# Binding a strand and a helix on a bacterial radical SAM protein

How can one small protein satisfy both a β-strand, whose backbone offers hydrogen bonds, and a neighbouring helix, where oily and polar side chains mingle? A 71-residue minibinder faces this problem on a bacterial radical SAM protein. All structures and binding outcomes here are computed predictions, not assay measurements.

Target sequence: MHFTGRTWRPPYESQSAILQATSGCTHNKCTFCSLYKDEKFRMSPMDEFEEDLAEIKSYQPNARRVFLTGANPFAMSYDNLKLRALTVREYLIKCQSIAMFASIRDIRDKEVWQLKKLRAMGINGLSIGTESGDDETLRLANKGYTSAEILEQCHKLDEAGIEYYFVYMTGLAGKGNGQRNAINSAKVFSQLNPSSLLPQMQAGNSYTS

Starting binder: QEELPPYRIVIARPNEDGELRLMVISDDGEELEITVDLEDLTREDIKEIIYEVLWEAEEESEEEEEELSLQ

A model of the two together, with the target as the first chain:
């Protein structure tokens, strides 16, 4: 297995097969992130990626979910994500879901038709580093987007049927501003469409009414 | 804000059973999962639940920082 730098897996990915697809972060301007600071963004070479998949196949041949490690592997282009998803499914024929971290910037760089194609190839379960829905906090943290952009880009995911999770981090608003951060973030996160609110849409990962 | 908070909250999209999950992850890796059945809840109800979880975590994070600064 080829791992470089520090890695983090969300608790809900504890049972997923773990595979590095990228190292470093495309943004590297966030004032709070030290996990990937000073690491240049790099895609894992395809030969290393395939060696790692062959190793996973030897001990998890029936893996149904893969988690791609890296700060935001979703920064890869549509064509590179497509190639990676097809390669995962070639080695792990029972894999139904390929999950990873994403930034709102990464989703912004993709069209809805591309997102639909990636979903059809098994890309699903984006852990989105927001890490706030409060515009002042987003500005102070130098995230490079607004709460309106969070809503817009996540609605593209809803249209494509891609499941996602929000990561919120306390304290980013500064001392004494935590309440503003919490209420404005809750306003944003409650507007994002939880796809399973309508039980009749449980088949597949289609958008629900 | 130069110092990062220890707490992270992950808000998972509801599962096929209509349950919203919020996971509070402390800086030492302790996890608390809060599961909310969304049946019969309004969007406003969901906002208030999310707000309460986020605000409590913000308060706890600030109290811990104050204790450390006094040592």
């Amino acid at each position: 297995m080829h791992f470089t730098g520090r890695t983090w897996r969300p608790p809900y990915e504890s049972q997923s097969a773990i595979l590095q697809a990228t190292s470093g972060c495309t943004h590297n301007k966030c004032t709070f992130c030290s996990l990937y600071k000073d690491e240049k963004f790099r895609m894992s070479p395809m030969d290393e990626f395939e060696e790692d998949l062959a190793e996973i196949k030897s001990y998890q041949p029936n893996a149904r979910r893969v988690f791609l490690t890296g700060a935001n592997p979703f920064a890869m282009s549509y064509d590179n994500l497509k190639l990676r998803a097809l390669t995962v499914r070639e080695y792990l024929i029972k894999c139904q879901s390929i999950a990873m971290f994403a930034s709102i910037r990464d989703i912004r760089d993709k069209e809805v038709w591309q997102l639909k194609k990636l979903r059809a190839m098994g890309i699903n379960g984006l852990s989105i580093g927001t890490e706030s829905g409060d515009d002042e906090t987003l500005r102070l943290a130098n995230k490079g987007y607004t709460s309106a952009e969070i809503l817009e880009q996540c609605h593209k995911l809803d249209e494509a049927g891609i499941e996602y999770y929000f990561v919120y981090m306390t304290g980013l608003a500064g001392k004494g501003n935590g309440q503003r951060n919490a209420i404005n973030s809750a306003k944003v996160f409650s507007q994002l469409n939880p796809s399973s609110l309508l039980p009749q849409m449980q088949a597949g990962n289609s958008y629900t009414s | 804000q130069e110092e990062l908070p220890p707490y992270r909250i992950v808000i998972a999209r509801p599962n096929e059973d209509g349950e919203l999950r919020l996971m509070v992850i402390s800086d030492d890796g302790e996890e608390l999962e809060i599961t909310v059945d969304l049946e019969d809840l309004t969007r406003e109800d969901i906002k208030e639940i999310i707000y309460e979880v986020l605000w409590e975590a913000e308060e706890e994070s600030e109290e811990e920082e104050e204790e450390l600064s006094l040592q």

Each variant changes the binder and is compared with the reference, the best design so far. Residues belong to the binder unless marked as the target's.

## Variant 1

What does A12V + K47E + S61L do to predicted affinity? It increases, and this variant becomes the reference.

The pose shifts. On the first strand, A12 lay against target Y165, whereas V12 pairs backbones with target F166 and packs against target F166 and F189. Valine suits strands and aromatic neighbours, which may help.

On the helix, E47 keeps lysine's contacts with target A186, K187 and S190, now with a charge complementary to the target lysine. L61 trades a hydrogen bond to target T170 for packing, and R43 loses its bond to the target S190 backbone. No single change can be credited.

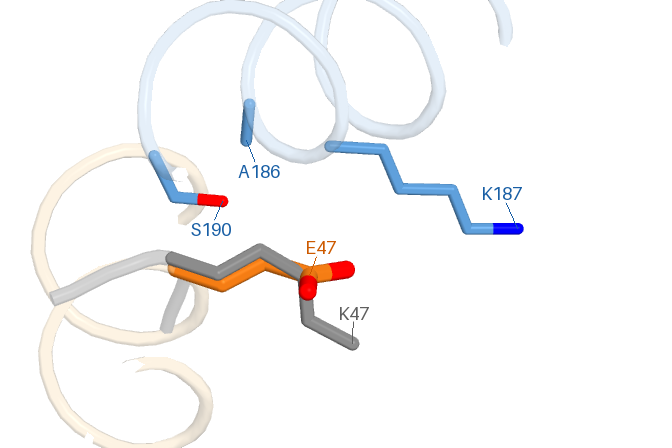
K47E beside target A186, K187 and S190, with the old side chain gray, the new one orange and target residues blue. Dashes in these pictures mark polar contacts in a single prediction; a bond that most other predictions lack is treated as absent in the text.

## Variant 2

Does E31K + L41I + L54Y leave predicted binding unchanged? No, it falls sharply.

No reliable pose emerges. Helix residue L54 sat among target Y168, A182, S185 and F189, where tyrosine may be too bulky or polar. However, E31K also reverses a charge beside target P11. Loop residue L41 had no lasting target contact.

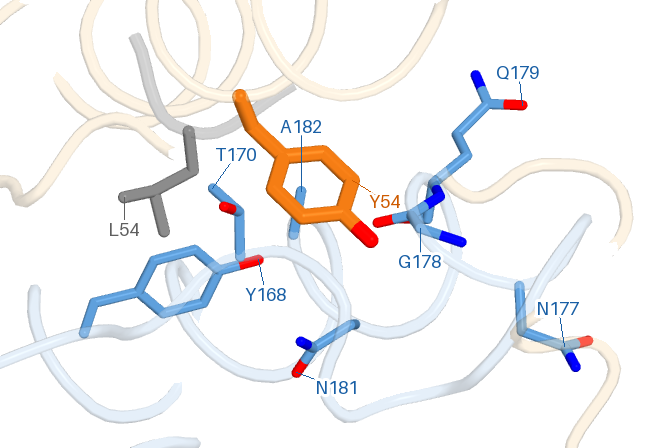
L54Y laid onto the earlier design's pose, with target Y168, G178 and A182 among the residues drawn.

## Variant 3

Should P14A + I50L + E58M count as a predicted gain of binding? No, it is a large loss.

Helix residue E58 hydrogen-bonded to target Y168, N181 and the G171 backbone. Methionine cannot replace these bonds, a likely cost, and only packs against target T170. As the pose shifts, L61 loses that threonine, and loop position 14 leaves target Y164 and P194 for target L197. L50 keeps isoleucine's contacts with target A186, F189 and S190.

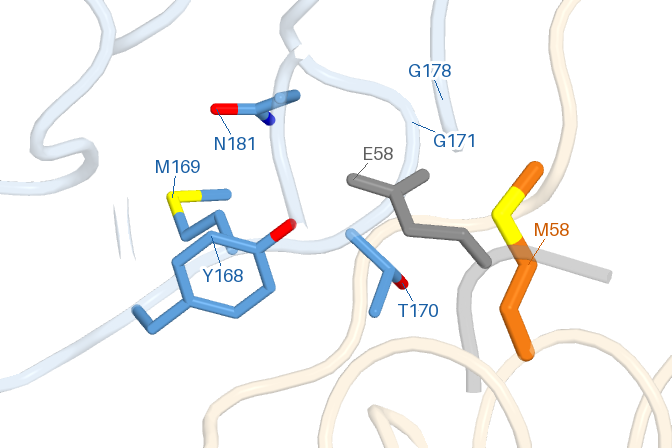
E58M with target Y168, T170, G171 and N181.

## Variant 4

Does V10P + T42V + L54P make the modelled complex less stable? Yes, much less.

The binder cannot be placed with confidence. Proline lacks a backbone NH, so it probably disrupts both V10's strand pairing with target Y168 and the helix around L54. T42, in a loop, made no consistent target contact.

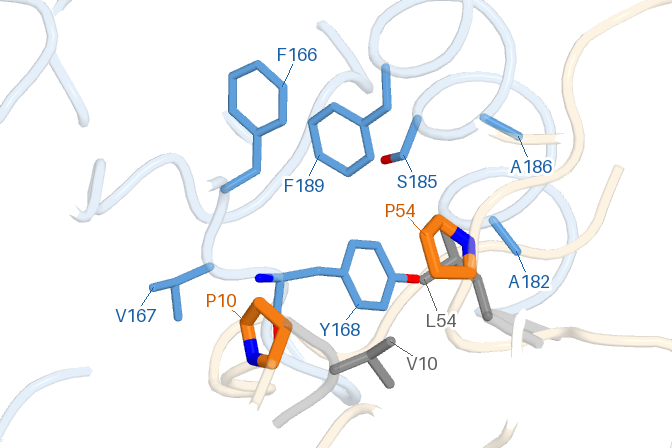
L54P and V10P laid onto the earlier design's pose, with target F166, Y168, A182 and F189.

## Variant 5

Is V10N + R13G + I50V predicted to enhance affinity, reduce it or be neutral? It reduces affinity.

N10 loses valine's backbone pairing and packing with target Y168, touching target Y12 instead. G13 only grazes target Y165, where arginine packed. Asparagine and glycine both form strands poorly, which may loosen the pairing. The shorter V50 keeps target A186 but loses target F189 and S190. R43 regains its bond to the target S190 backbone, evidently without compensating.

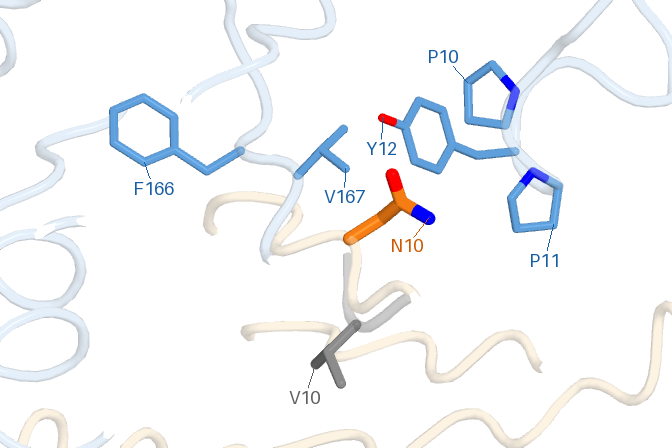
V10N with the old binder laid onto the new pose, near target P11, Y12 and F166.

## Variant 6

How does G18I + I25V + E62K affect predicted affinity? It decreases.

The pose shifts, but the contacts offer little explanation. V25, on the second strand, still packs against target P11, and K62 loses only a faint touch on target G176 and G178. Position 18 stays clear of the target, though its loop may need glycine's flexibility.

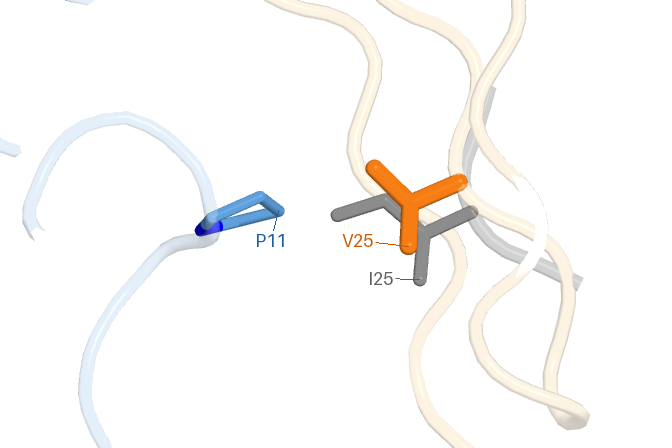
I25V beside target P11.

## Variant 7

Is predicted binding unchanged by E16D + E31V + E58M? No, it goes down.

The pose shifts, and M58 packs against target T170 and G171 without glutamate's hydrogen bonds, again the likeliest cost. Loop residue D16 no longer sits near the like-charged target E163, V31 retains target P11, and M23 gains target Y12. The loss is milder than in variant 3, so the accompanying changes seem to matter too.

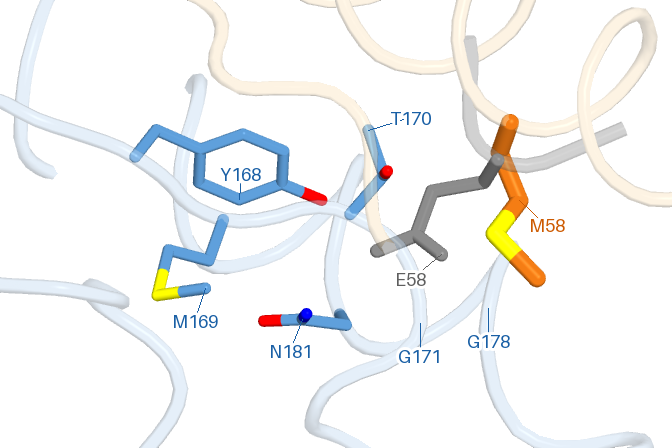
E58M with target Y168, M169, T170, G171, G178 and N181.

## Variant 8

Is I11L + E16K + L54Y a gain-of-binding variant in the predictions? No, it loses heavily.

The contacts do not explain this. Strand residue L11 keeps target Y12 and adds target F166 and V167, K16 removes the like-charge pairing with target E163, and Y54 keeps leucine's neighbours. Both variants carrying L54Y fare very poorly, suggesting that tyrosine fits badly, although it is never tested alone.

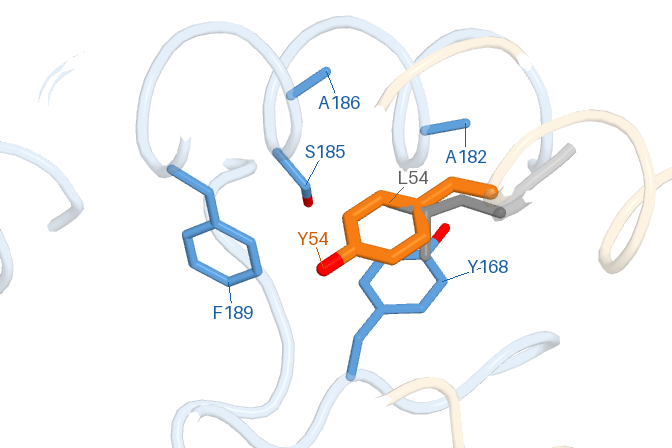
L54Y among target Y168, A182, S185, A186 and F189.

## Variant 9

Does E3R + R13I + E16S destabilise the modelled association? No, it becomes more stable, and this variant is the new reference.

I13 packs against target Y165 as arginine did, but with an oily, strand-favouring side chain. S16 removes the acid near target E163. Either could help, while position 3 stays off the interface. Elsewhere, N15 gains a hydrogen bond to target N193, M23 meets target Y12, and Y7 leaves target T170.

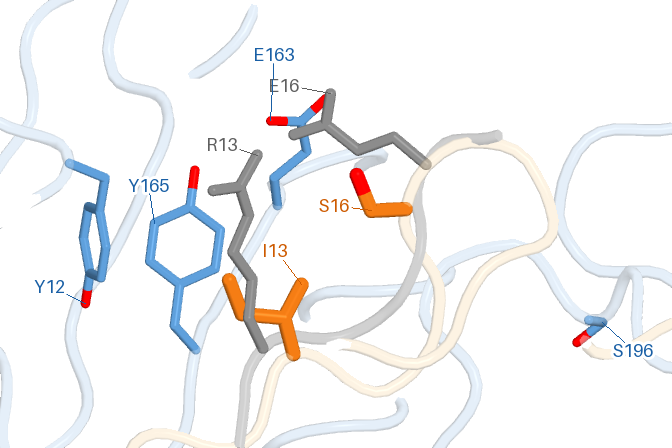
R13I and E16S with target Y12, E163, Y165 and S196.

## Variant 10

Do the predictions class N15V + E31D + E58R as affinity-enhancing, reducing or neutral? They class it as strongly reducing.

R58 packs against target T170, G171 and G178 but makes none of glutamate's hydrogen bonds, suggesting that this spot wants an acceptor. V15 loses the bond to target N193, and D31 only brushes target P11. The pose shifts, and L61 parts from target T170.

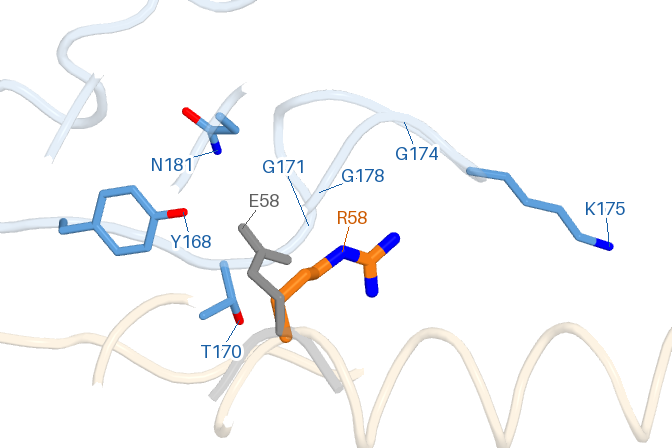
E58R with target Y168, T170, G171 and N181.

## Variant 11

What effect does L4I + E47A + E62V have on predicted affinity? There is none to discern, so the reference stays.

A47 loses target K187 and scarcely reaches target A186 and S190, so the charge pairing there appears dispensable. Positions 4 and 62 give up only marginal contacts with target S34 and G176, respectively.

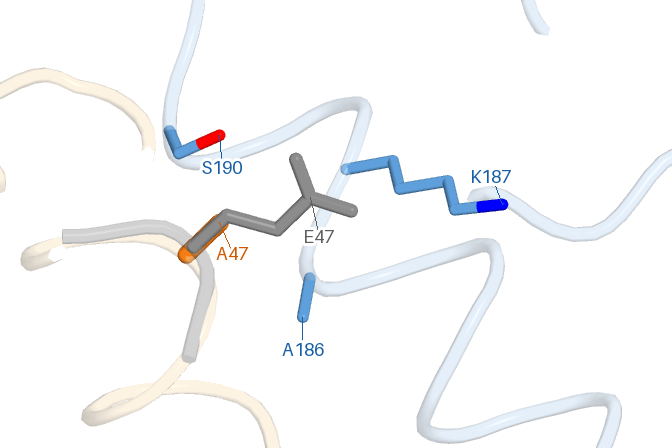
E47A beside target A186, K187 and S190.

## Variant 12

Does computed binding stay the same with I9K + I11E + P14R? No, it drops.

K9 gains packing against target V167 and M169, and E11 adds a hydrogen bond to target Y12. But R14 loses proline's packing with target F166 and P194, lying against target L192 and N193. The pose shifts, and N15 and M23 lose their target contacts. Charges may suit this largely oily stretch poorly despite the new contacts.

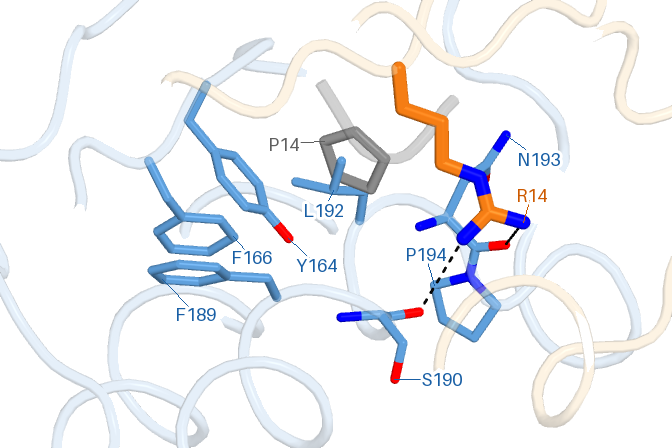
P14R with target F166, L192, N193 and P194.

## Variant 13

Should L22M + E31S + E47Q be considered a predicted gain? No, it is neutral and is not kept.

Q47 preserves glutamate's packing without its charge. S31 lets go of target P11, suggesting that this third-strand contact matters little, and position 22 stays off the interface. I11 gains target V167, while Y7 and M23 lose target M169 and Y12, respectively.

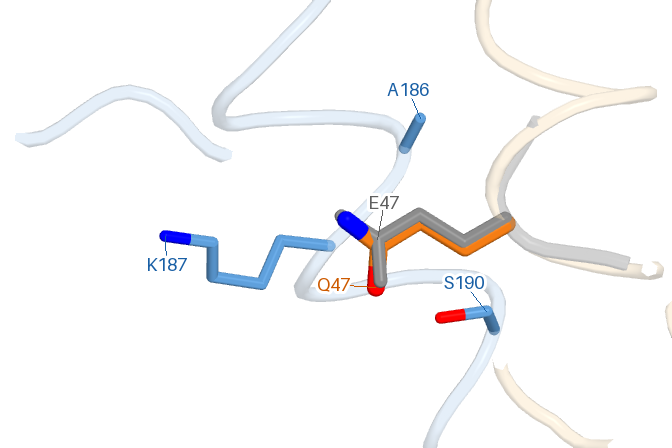
E47Q beside target A186, K187 and S190.

## Variant 14

Is the modelled complex less stable with I46V + E47Q + W55F? No, stability is about the same, and the reference stands.

On the helix, V46 loosens its contact with target S190, and Q47 packs as glutamate did. F55 keeps target Q179 but loses target G178, so a smaller aromatic ring seems adequate. E62 gains a hydrogen bond to the target G176 backbone, which could offset small losses.

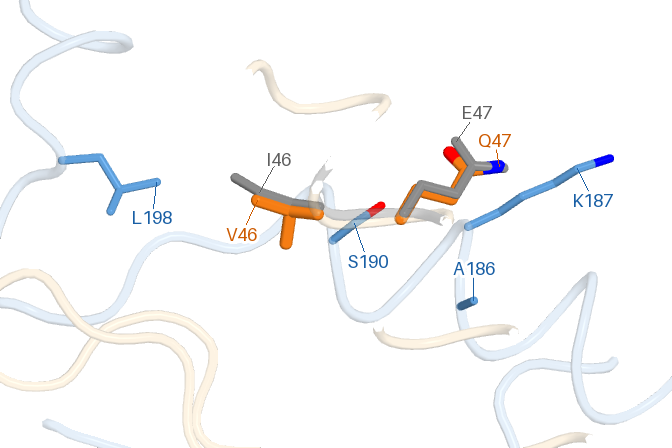
E47Q and I46V with target A186, K187, S190 and L198.

## Variant 15

Is N15S + D40Q + E47D expected to enhance affinity, reduce it or be neutral? It is neutral, leaving the reference in place.

S15 gives up the hydrogen bond to target N193, and the shorter D47 retains only target K187. Loop position 40 stays clear of the target. The N15 bond thus looks optional, which points toward E58R as the main problem in variant 10.

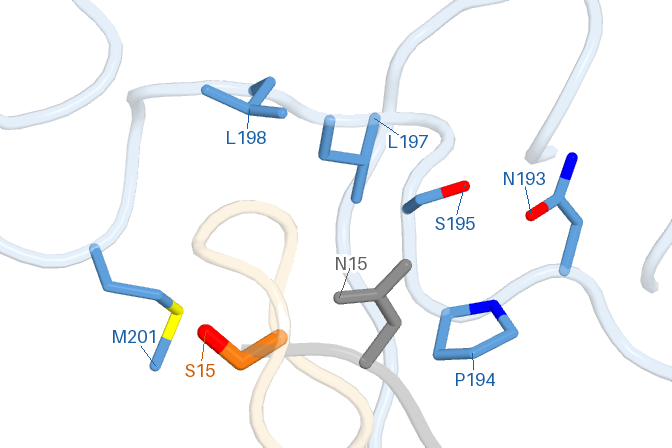
N15S with target N193, P194 and S195.

## What the target wants

The best design is variant 9, carrying E3R + A12V + R13I + E16S + K47E + S61L. It has a confident modelled interface and is predicted to bind better than the start.

Final binder: QERLPPYRIVIVIPNSDGELRLMVISDDGEELEITVDLEDLTREDIEEIIYEVLWEAEEELEEEEEELSLQ

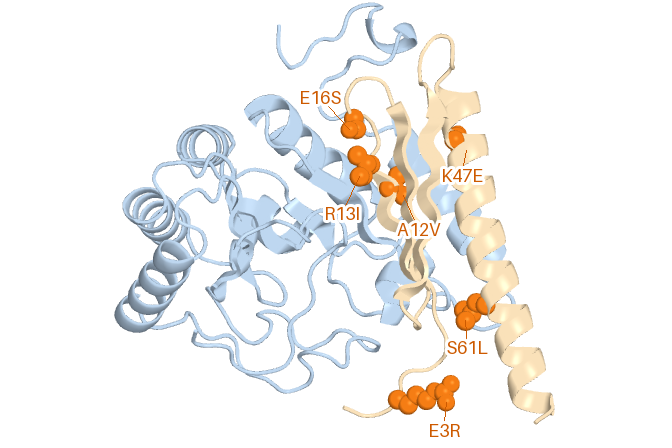
The final complex, with the target pale blue, the binder pale orange and side chains that differ from the start as orange spheres.

Because changes come in groups, preferences at single positions are inferences. The predictions favor a strand whose R8, V10 and V12 pair backbones with target T170, Y168 and F166. Oily, strand-forming residues suit positions 10–13, followed by proline at 14 against target F166, L192 and P194.

On the helix, they favor I50 and L54 against target F189 and its neighbours, aromatics at 51 and 55 beside target Q179, and glutamate at 58 bonding to target Y168, G171 and N181. Position 47 tolerates varied side chains, and the contacts at 15 and 31 appear optional.

The predictions argue against proline or other poor strand formers within the paired strand, tyrosine or proline at 54, methionine or arginine at 58, and possibly an acid at 16 near target E163.